An exposed valine, set among acidic side chains and tyrosines, marked the binding site on the target, an unannotated protein from Actinomycetes, or possibly one domain of it. The binder was an 82-residue minibinder. All structures were computed rather than measured, and every effect on binding should be read as a prediction from those models.

Target sequence: MPPTTATLPPATTTVPPTTTTAPPPPPPPAPPVTSPPAANGTISQQNARKSASDYLEVTAFSRSGLIEQLQYEGFSGGDATFAVDSLDIDWNAQAAKSAAEYLSVTSFSRSGLVDQLIYEGFSLEQADYGVSTTGL

Starting binder sequence: MKDFIYLVEDSREIQISVLREALEKVKKNPDKKKILFKFAKAIRILAAAIEFYADGDLEKALEIFDKFEKLLKQVEKLLKEN

The two are predicted to dock like this:
């Protein structure tokens, strides 16, 4: 009575090569690609320029005040700056308009009105010019 | 879809709330007066929208009213952050 010898084939010894795992994760995704600016700027810059023009049509702004206002609307600082500078605005004229707007409803000393225009973001030179146009 | 008169009426409660809060904030800290000047600019923009409406330029009146609403919301945000 020969014992049945189960000759099991040896377990398949798959030598997992302990290969050095190829390292790297895939490269990070490329940064967002922007289109080259058109001659009049990107769509965002064109929209910022229209928005800046709409503001100036109805009340005076300093350069920095208008850029800040566009940023509050959600334009980037770069797009707002591009838009405002593309309009070729006469900031001395804006200071004069702002001074006149203040004087239409409120009395000011000359130095008080200059200080108010500086607070709005006009330079000293622009504020001085603007107030000089009012006869104060 | 929206009438200009309806838009003005719809913004009324926000205008009053923002003005009241801005006045209280400046009363407590006069260095915050810049917020009131932003509100005053918003009111100037609203006045211009009304003038365009009176001149019969409804499309421009609506565009300028949108600028008013955006500036008013920015003032409201400034008040809540400070």
């Amino acid at each position: 009575m020969p014992p049945t010898t189960a000759t099991l084939p040896p377990a398949t010894t798959t030598v997992p090569p302990t290969t050095t795992t190829a390292p790297p994760p895939p490269p990070p995704p490329a940064p967002p690609v922007t289109s080259p600016p058109a001659a009049n700027g990107t769509i965002s810059q064109q929209n910022a320029r229209k928005s800046a023009s709409d503001y100036l049509e109805v009340t005076a702004f300093s350069r920095s005040g208008l850029i800040e206002q566009l940023q509050y609307e959600g334009f980037s600082g770069g797009d707002a700056t591009f838009a405002v500078d593309s309009l070729d605005i006469d900031w001395n004229a804006q200071a004069a308009k702002s001074a006149a707007e203040y004087l239409s409803v409120t009395s000011f000393s000359r130095s008080g009105l200059v200080d108010q225009l500086i607070y709005e973001g006009f330079s000293l030179e622009q504020a001085d010019y603007g107030v000089s146009t009012t006869g104060l | 879809m929206k009438d200009f008169i309806y838009l003005v009426e719809d913004s009324r409660e926000i205008q009053i709330s923002v003005l009241r809060e801005a006045l209280e904030k400046v009363k407590k800290n006069p260095d915050k007066k810049k917020i009131l000047f932003k509100f005053a600019k918003a009111i100037r923009i609203l006045a211009a929208a009304i003038e365009f409406y009176a001149d019969g330029d409804l499309e421009k009146a609506l565009e300028i009213f949108d600028k008013f609403e955006k500036l008013l919301k920015q003032v409201e945000k400034l008040l809540k952050e400070n």

The binder's second helix lay across that valine, V58, and reached target F61, E101, Y102 and Y119. Its third helix ran along a largely polar stretch that included target D54, E57, Q69 and E73. Each trial was made on the baseline, the best design up to that point, and compared with it.

The first trial was Q74→E in the binder's third helix, where the glutamine hydrogen-bonded to target Q69 and packed against target Y72. Incorporating the edit was predicted to reduce affinity, and it was dropped. No reliable pose emerged, but a carboxylate may have been repelled by nearby target E68 and E73.

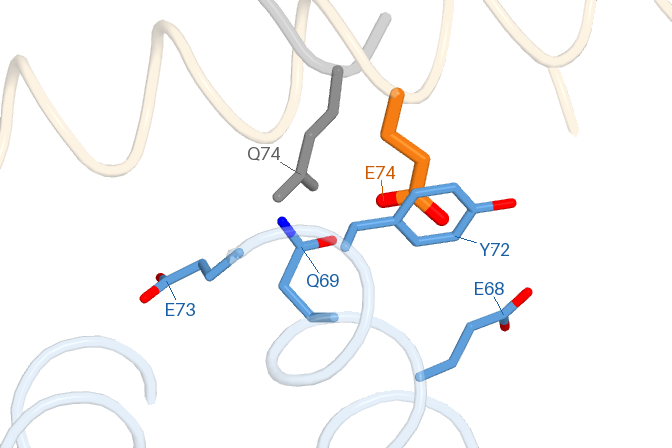
Q74→E near target E68, Q69, Y72 and E73, with the old side chain gray, the new one orange and target residues blue. Each close-up shows one of several predicted models, with close polar atoms joined by dashes; the text counts only contacts that most of the models share.

Q74→Y replaced the same glutamine, beside target Q69 and Y72. According to the structural model, it increased binding, and it entered the baseline. The tyrosine hydrogen-bonded to target E68 and packed against both E68 and Y72, while binder K77 also settled against Y72. An uncharged ring with a hydroxyl donor probably suited this mixed aromatic and acidic patch.

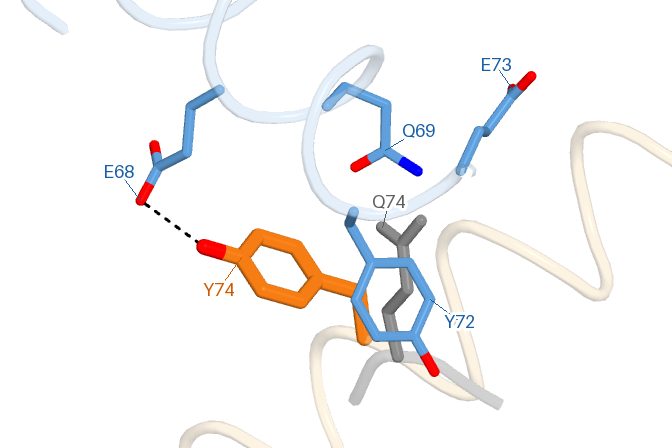
Q74→Y with target E68, Q69, Y72 and E73.

K67→Q altered a third-helix lysine that hydrogen-bonded to target S51, lay against S51, D54 and Y55, and formed a salt bridge with target E73. Upon this edit, the complex was predicted to form far less readily, and the lysine stayed. The binder could not be placed with confidence, plausibly because a shorter, neutral amide could not offset the surrounding negative charge.

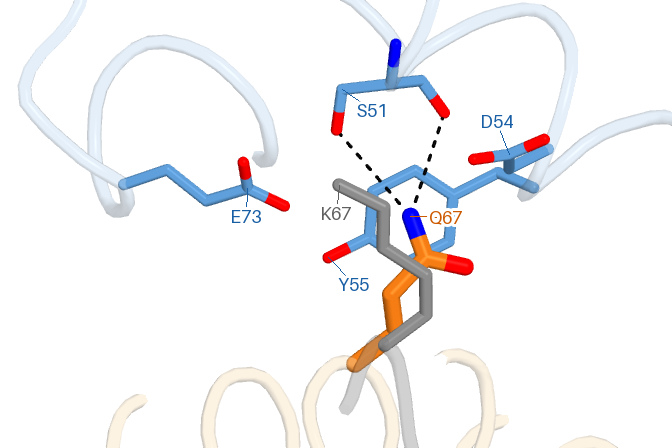
K67→Q with target S51, D54, Y55 and E73.

K70→R changed a third-helix lysine resting on target E73. In predicted binding it was neither a clear gain nor a loss, and it was not adopted. The arginine formed a salt bridge with E73 while binder K67 lost its own, so one ion pair may simply have replaced another.

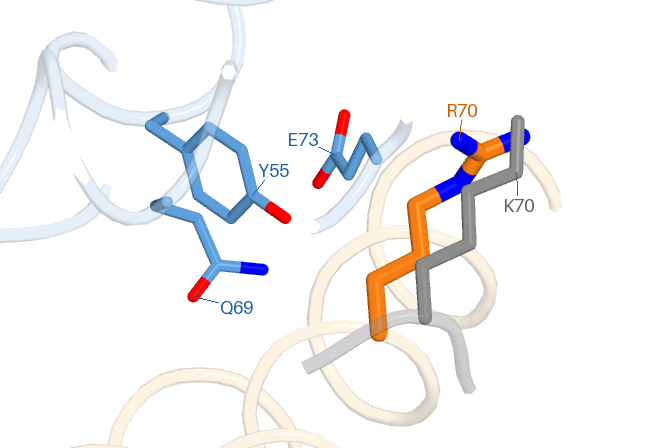
K70→R with target Y55, Q69 and E73.

A48→V, K60→L and K73→R were tried together. Binder A48, in the second helix, packed on target V58. In the third, K60 paired with target D54 and E57, and K73 grazed target Y72. Per the model, binding moved downward, and the set was discarded. No dependable pose was obtained. Lost salt bridges or crowding at V58 could have been responsible, but the edits were not separated.

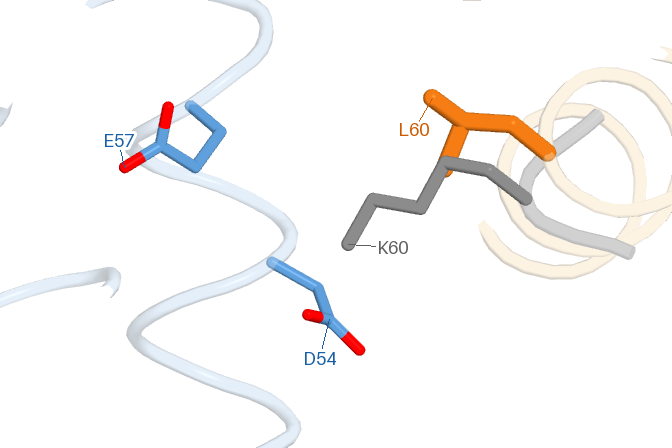
K60→L with target D54 and E57.

K67→F returned to the lysine held among target S51, D54, Y55 and E73. The phenylalanine form was predicted to perform far worse than the baseline and was rejected. Again the pose was uncertain. With both a polar and an aromatic substitute faring badly, the position appeared to need a positive charge on a long, flexible chain.

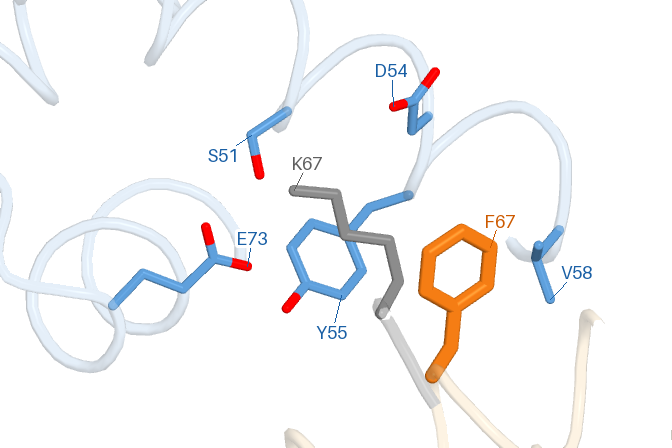
K67→F with target S51, D54, Y55, V58 and E73.

K34→L and A48→M changed second-helix residues that packed on target Y119 and V58, respectively. Incorporating them was predicted to reduce affinity sharply, and neither was kept. The model gave no trustworthy pose. Methionine may have been too bulky for the space beside V58, although the leucine could also have contributed.

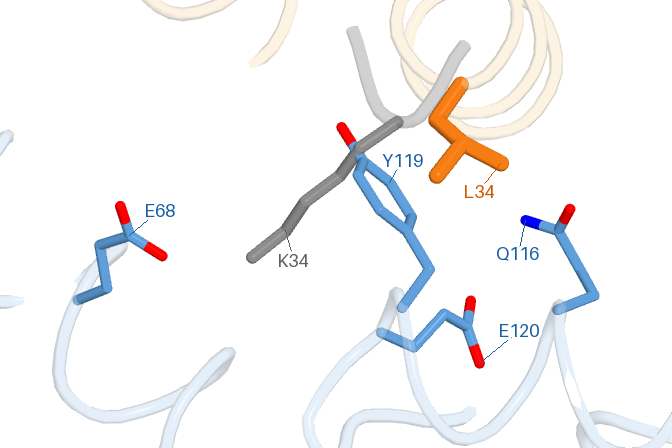
K34→L with target E68, Q116, Y119 and E120.

I64→R and Y74→R were combined in the third helix, where the isoleucine packed on target V58 and the tyrosine engaged target E68 and Y72. According to the structural model, binding decreased, so the baseline stood. No pose was well defined. Extra positive charge apparently did not compensate for the nonpolar and aromatic surfaces removed, though neither edit could be blamed alone.

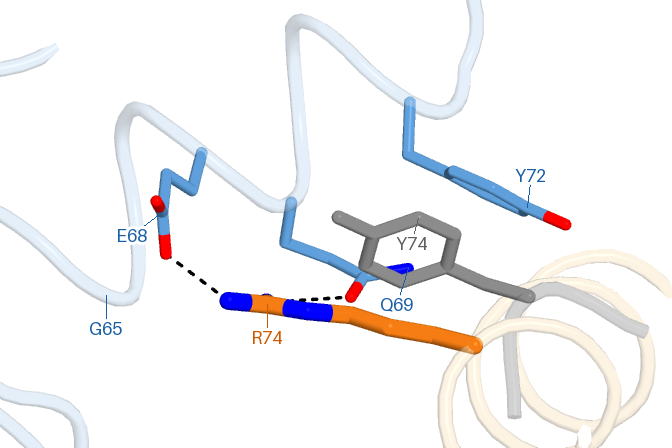
Y74→R with target G65, E68, Q69 and Y72.

A48→S added a hydroxyl to the binder alanine facing target V58. The modelled complex formed less readily, and the alanine was retained. There was no reliable pose to inspect, but a slightly larger, polar group pressed against valine would probably have lost its water without finding a hydrogen-bond partner.

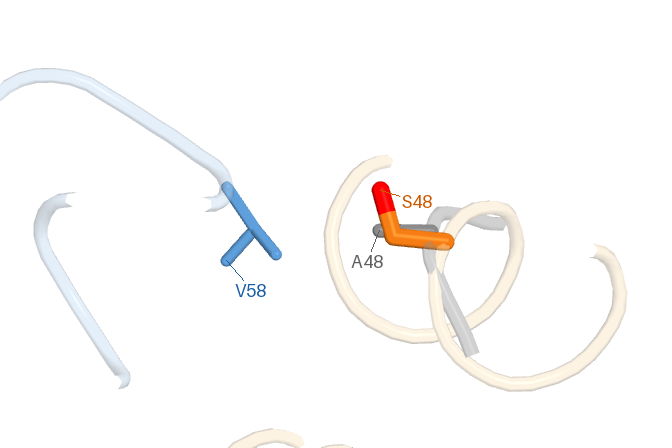
A48→S with target V58.

K33→P changed a loop lysine, just before the binder's second helix, that only brushed target Q116. In predicted binding it was an improvement and was carried forward. The proline made no lasting target contact. Binder K60 gained packing on target E57 and binder Y74 on target Q69, while binder K41 and L71 lost packing on target F61 and Q69, respectively. These exchanges did not explain the gain, which may have reflected a stiffer loop.

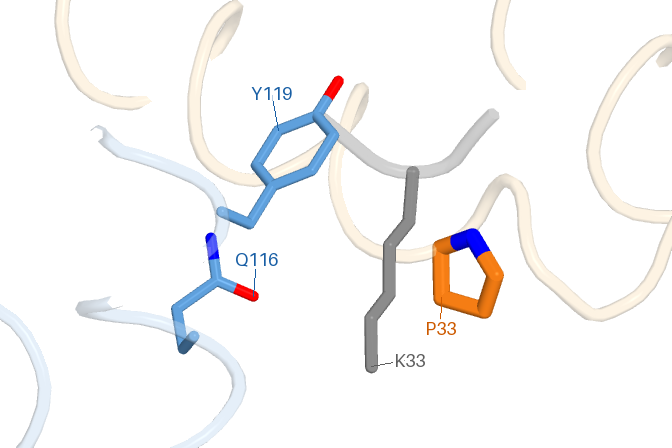
K33→P with target Q116 and Y119.

I64→M, L71→K and K73→M all fell in the third helix. The isoleucine packed on target D54 and V58, the leucine lightly met target Y55 and Q69, and the lysine lay on target Y72. Per the model, binding moved steeply downward, and the edits were dropped. Both methionines kept their predecessors' partners, and K71 packed on Q69. Binder K41 gained polar bonds to target T59 and E101, but it and binder I45 lost packing on T59. The contacts did not account for so large a decline.

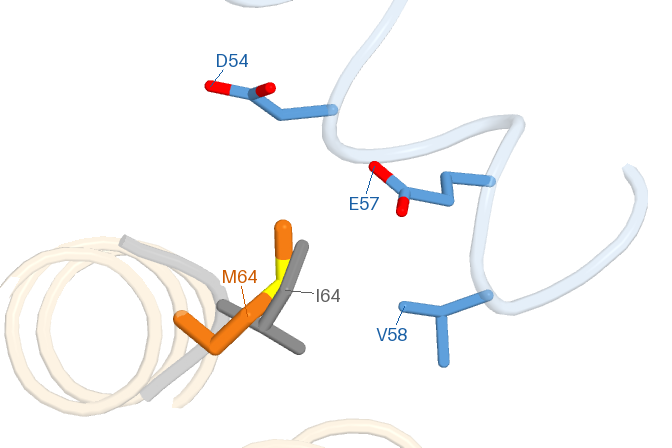
I64→M with target D54, E57 and V58.

K34→P and A48→G replaced the binder lysine then resting on target Q116 and Y119 and the alanine on target V58. This form was predicted to perform about on a par with the baseline and was not adopted. The proline still packed on Y119, whereas the glycine scarcely reached V58. Both edits seemed tolerable, unless their effects cancelled.

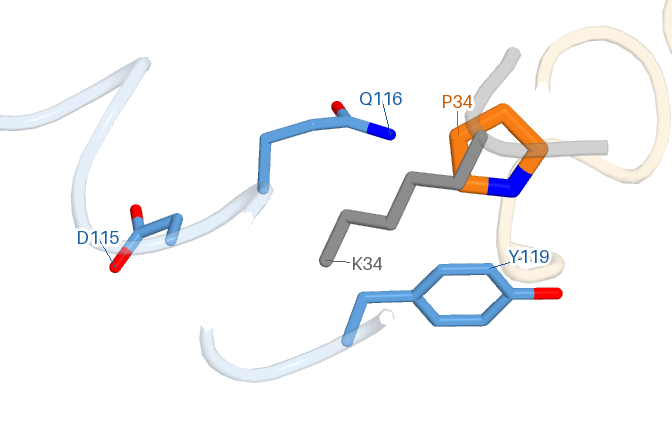
K34→P with target D115, Q116 and Y119.

I35→F and K70→N were paired. The second-helix isoleucine made only glancing contact with target Y119, and the lysine packed on target E73. Incorporating the pair was predicted to boost affinity, and both joined the baseline. F35 remained marginal to the interface, while N70 added a hydrogen bond to E73. Binder K41 gained a hydrogen bond to target T59 and a salt bridge to target E101, whose backbone also bonded to binder R44. This richer polar network may have helped, but the trial could not apportion credit.

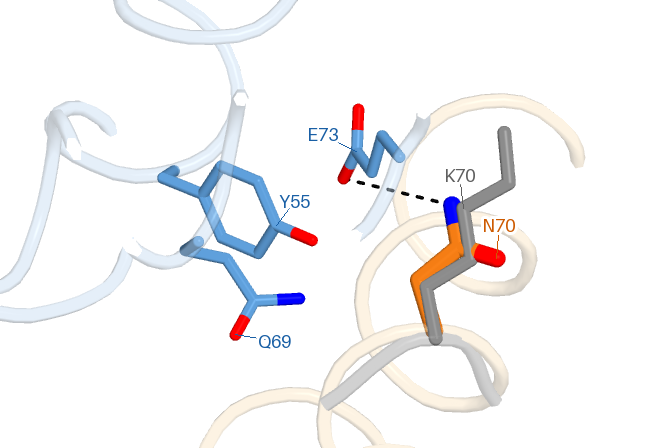
K70→N with target Y55, Q69 and E73.

K41→R and R44→Y altered the second helix. The lysine hydrogen-bonded to target T59 and the A60 backbone and paired with target E101 and E120, while the arginine packed on E101 and bonded to its backbone. According to the structural model, binding decreased greatly, and both original residues stayed. R41 kept most of the lysine's bonds and reached target S98, but lost the E120 salt bridge and the packing on T59. Y44 hardly met target E101 or S104. Either change could have weakened the grip on this acidic patch.

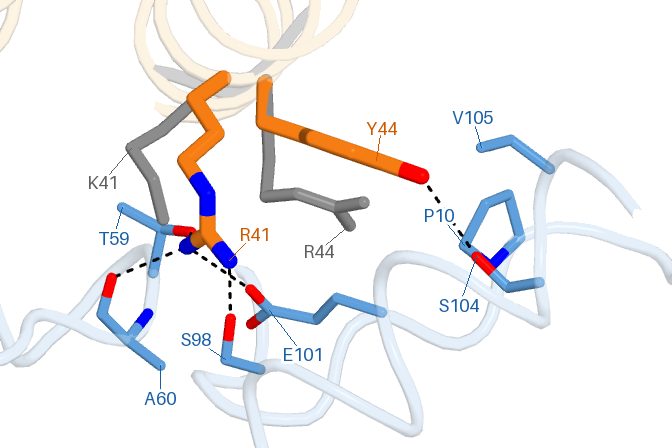
K41→R and R44→Y, with the old binder laid onto the new pose, near target T59, A60, S98, E101 and S104.

L71→Y replaced a third-helix leucine that now packed on target Q69. Upon this edit, the complex was predicted to form more readily, and the tyrosine was kept. It retained Q69 and also reached F61 in a target loop. The added aromatic packing probably outweighed the loss of binder K41's hydrogen bond to target T59 and salt bridge to target E101.

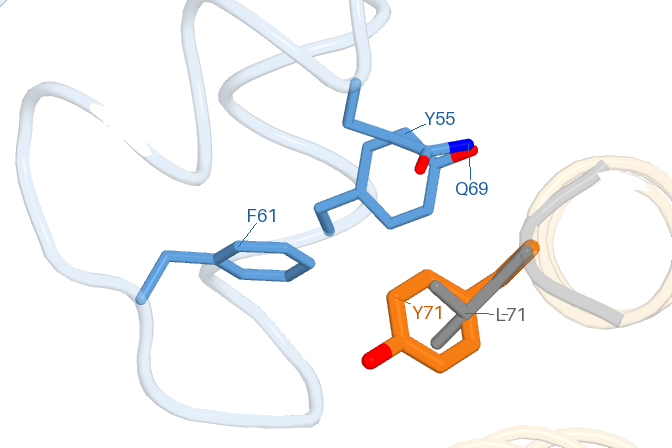
L71→Y with target Y55, F61 and Q69.

F35→I reverted a binder phenylalanine that had no persistent target contact. In predicted binding it was a step backward, so the phenylalanine remained. The isoleucine grazed target Y119, and binder K34 gained packing on target D115 and Q116, which left the decline unexplained. Phenylalanine may have acted indirectly, through the binder's own packing.

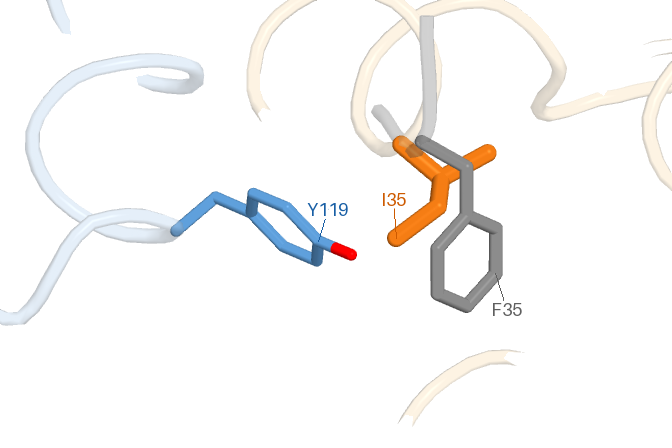
F35→I with target Y119.

K34→P, A40→I and I43→Q were made together in the second helix. The lysine packed on target Y119, and the other two had no stable target contact. Per the model, binding moved upward, and all three were carried forward. P34 kept Y119, Q43 stayed clear of the target, and I40 packed on target V105. Binder K41 also recovered its bonds to target T59 and E101. The new hydrophobic contact was a plausible contributor, though it was never tested alone.

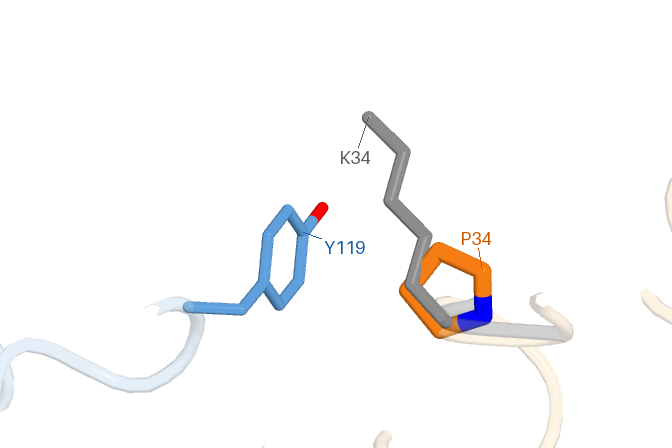
K34→P with target Y119.

A48→G by itself removed the binder methyl group lying on target V58. The glycine form was predicted to perform roughly as well as the baseline and was not adopted. Contact with V58 became faint, while binder F52 came to pack on target E57. Smallness therefore seemed to matter more here than the methyl contact.

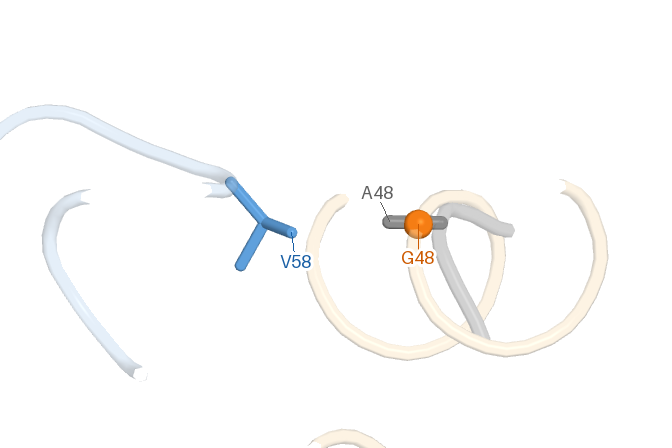
A48→G with target V58.

The best design overall carried K33→P, K34→P, I35→F, A40→I, I43→Q, K70→N, L71→Y and Q74→Y. It was predicted to bind far better than the starting design, with a confidently modelled interface.

Final binder sequence: MKDFIYLVEDSREIQISVLREALEKVKKNPDKPPFLFKFIKAQRILAAAIEFYADGDLEKALEIFDKFENYLKYVEKLLKEN

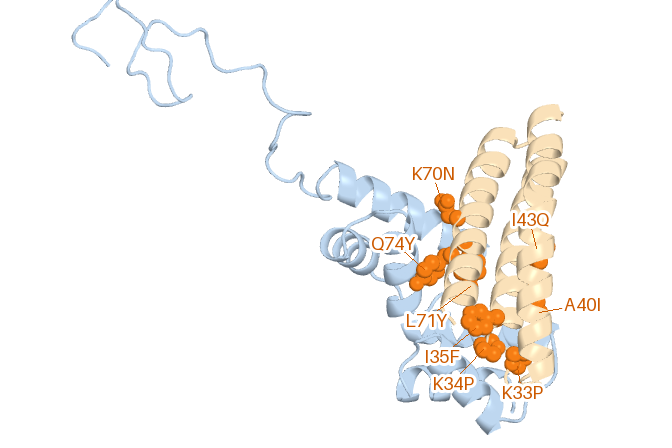
The whole final complex, with the target pale blue, the binder pale orange and side chains that differ from the start shown as orange spheres.

The predictions favored a binder that set positive charges against the target's acidic patches and covered the nonpolar surface between them. Lysine at binder position 67, facing target S51, D54, Y55 and E73, was the clearest requirement. Binder K41 and R44 served the patch around target E101, and binder K60 paired with target D54 and E57, although these were only changed alongside other edits. Hydrophobic binder residues I45 and I64 covered target V58, while F37 and I40 covered target V105, with F37 extending to Y102 and F108.

The models also favored tyrosines at binder positions 71 and 74, against target F61, E68, Q69 and Y72, and alanine or glycine at 48. Proline at 33 and phenylalanine at 35 were preferred despite making little target contact. The predictions argued against neutral replacements at 67, an acid at 74, and serine at 48, where bulkier residues also appeared only in designs predicted to bind less well.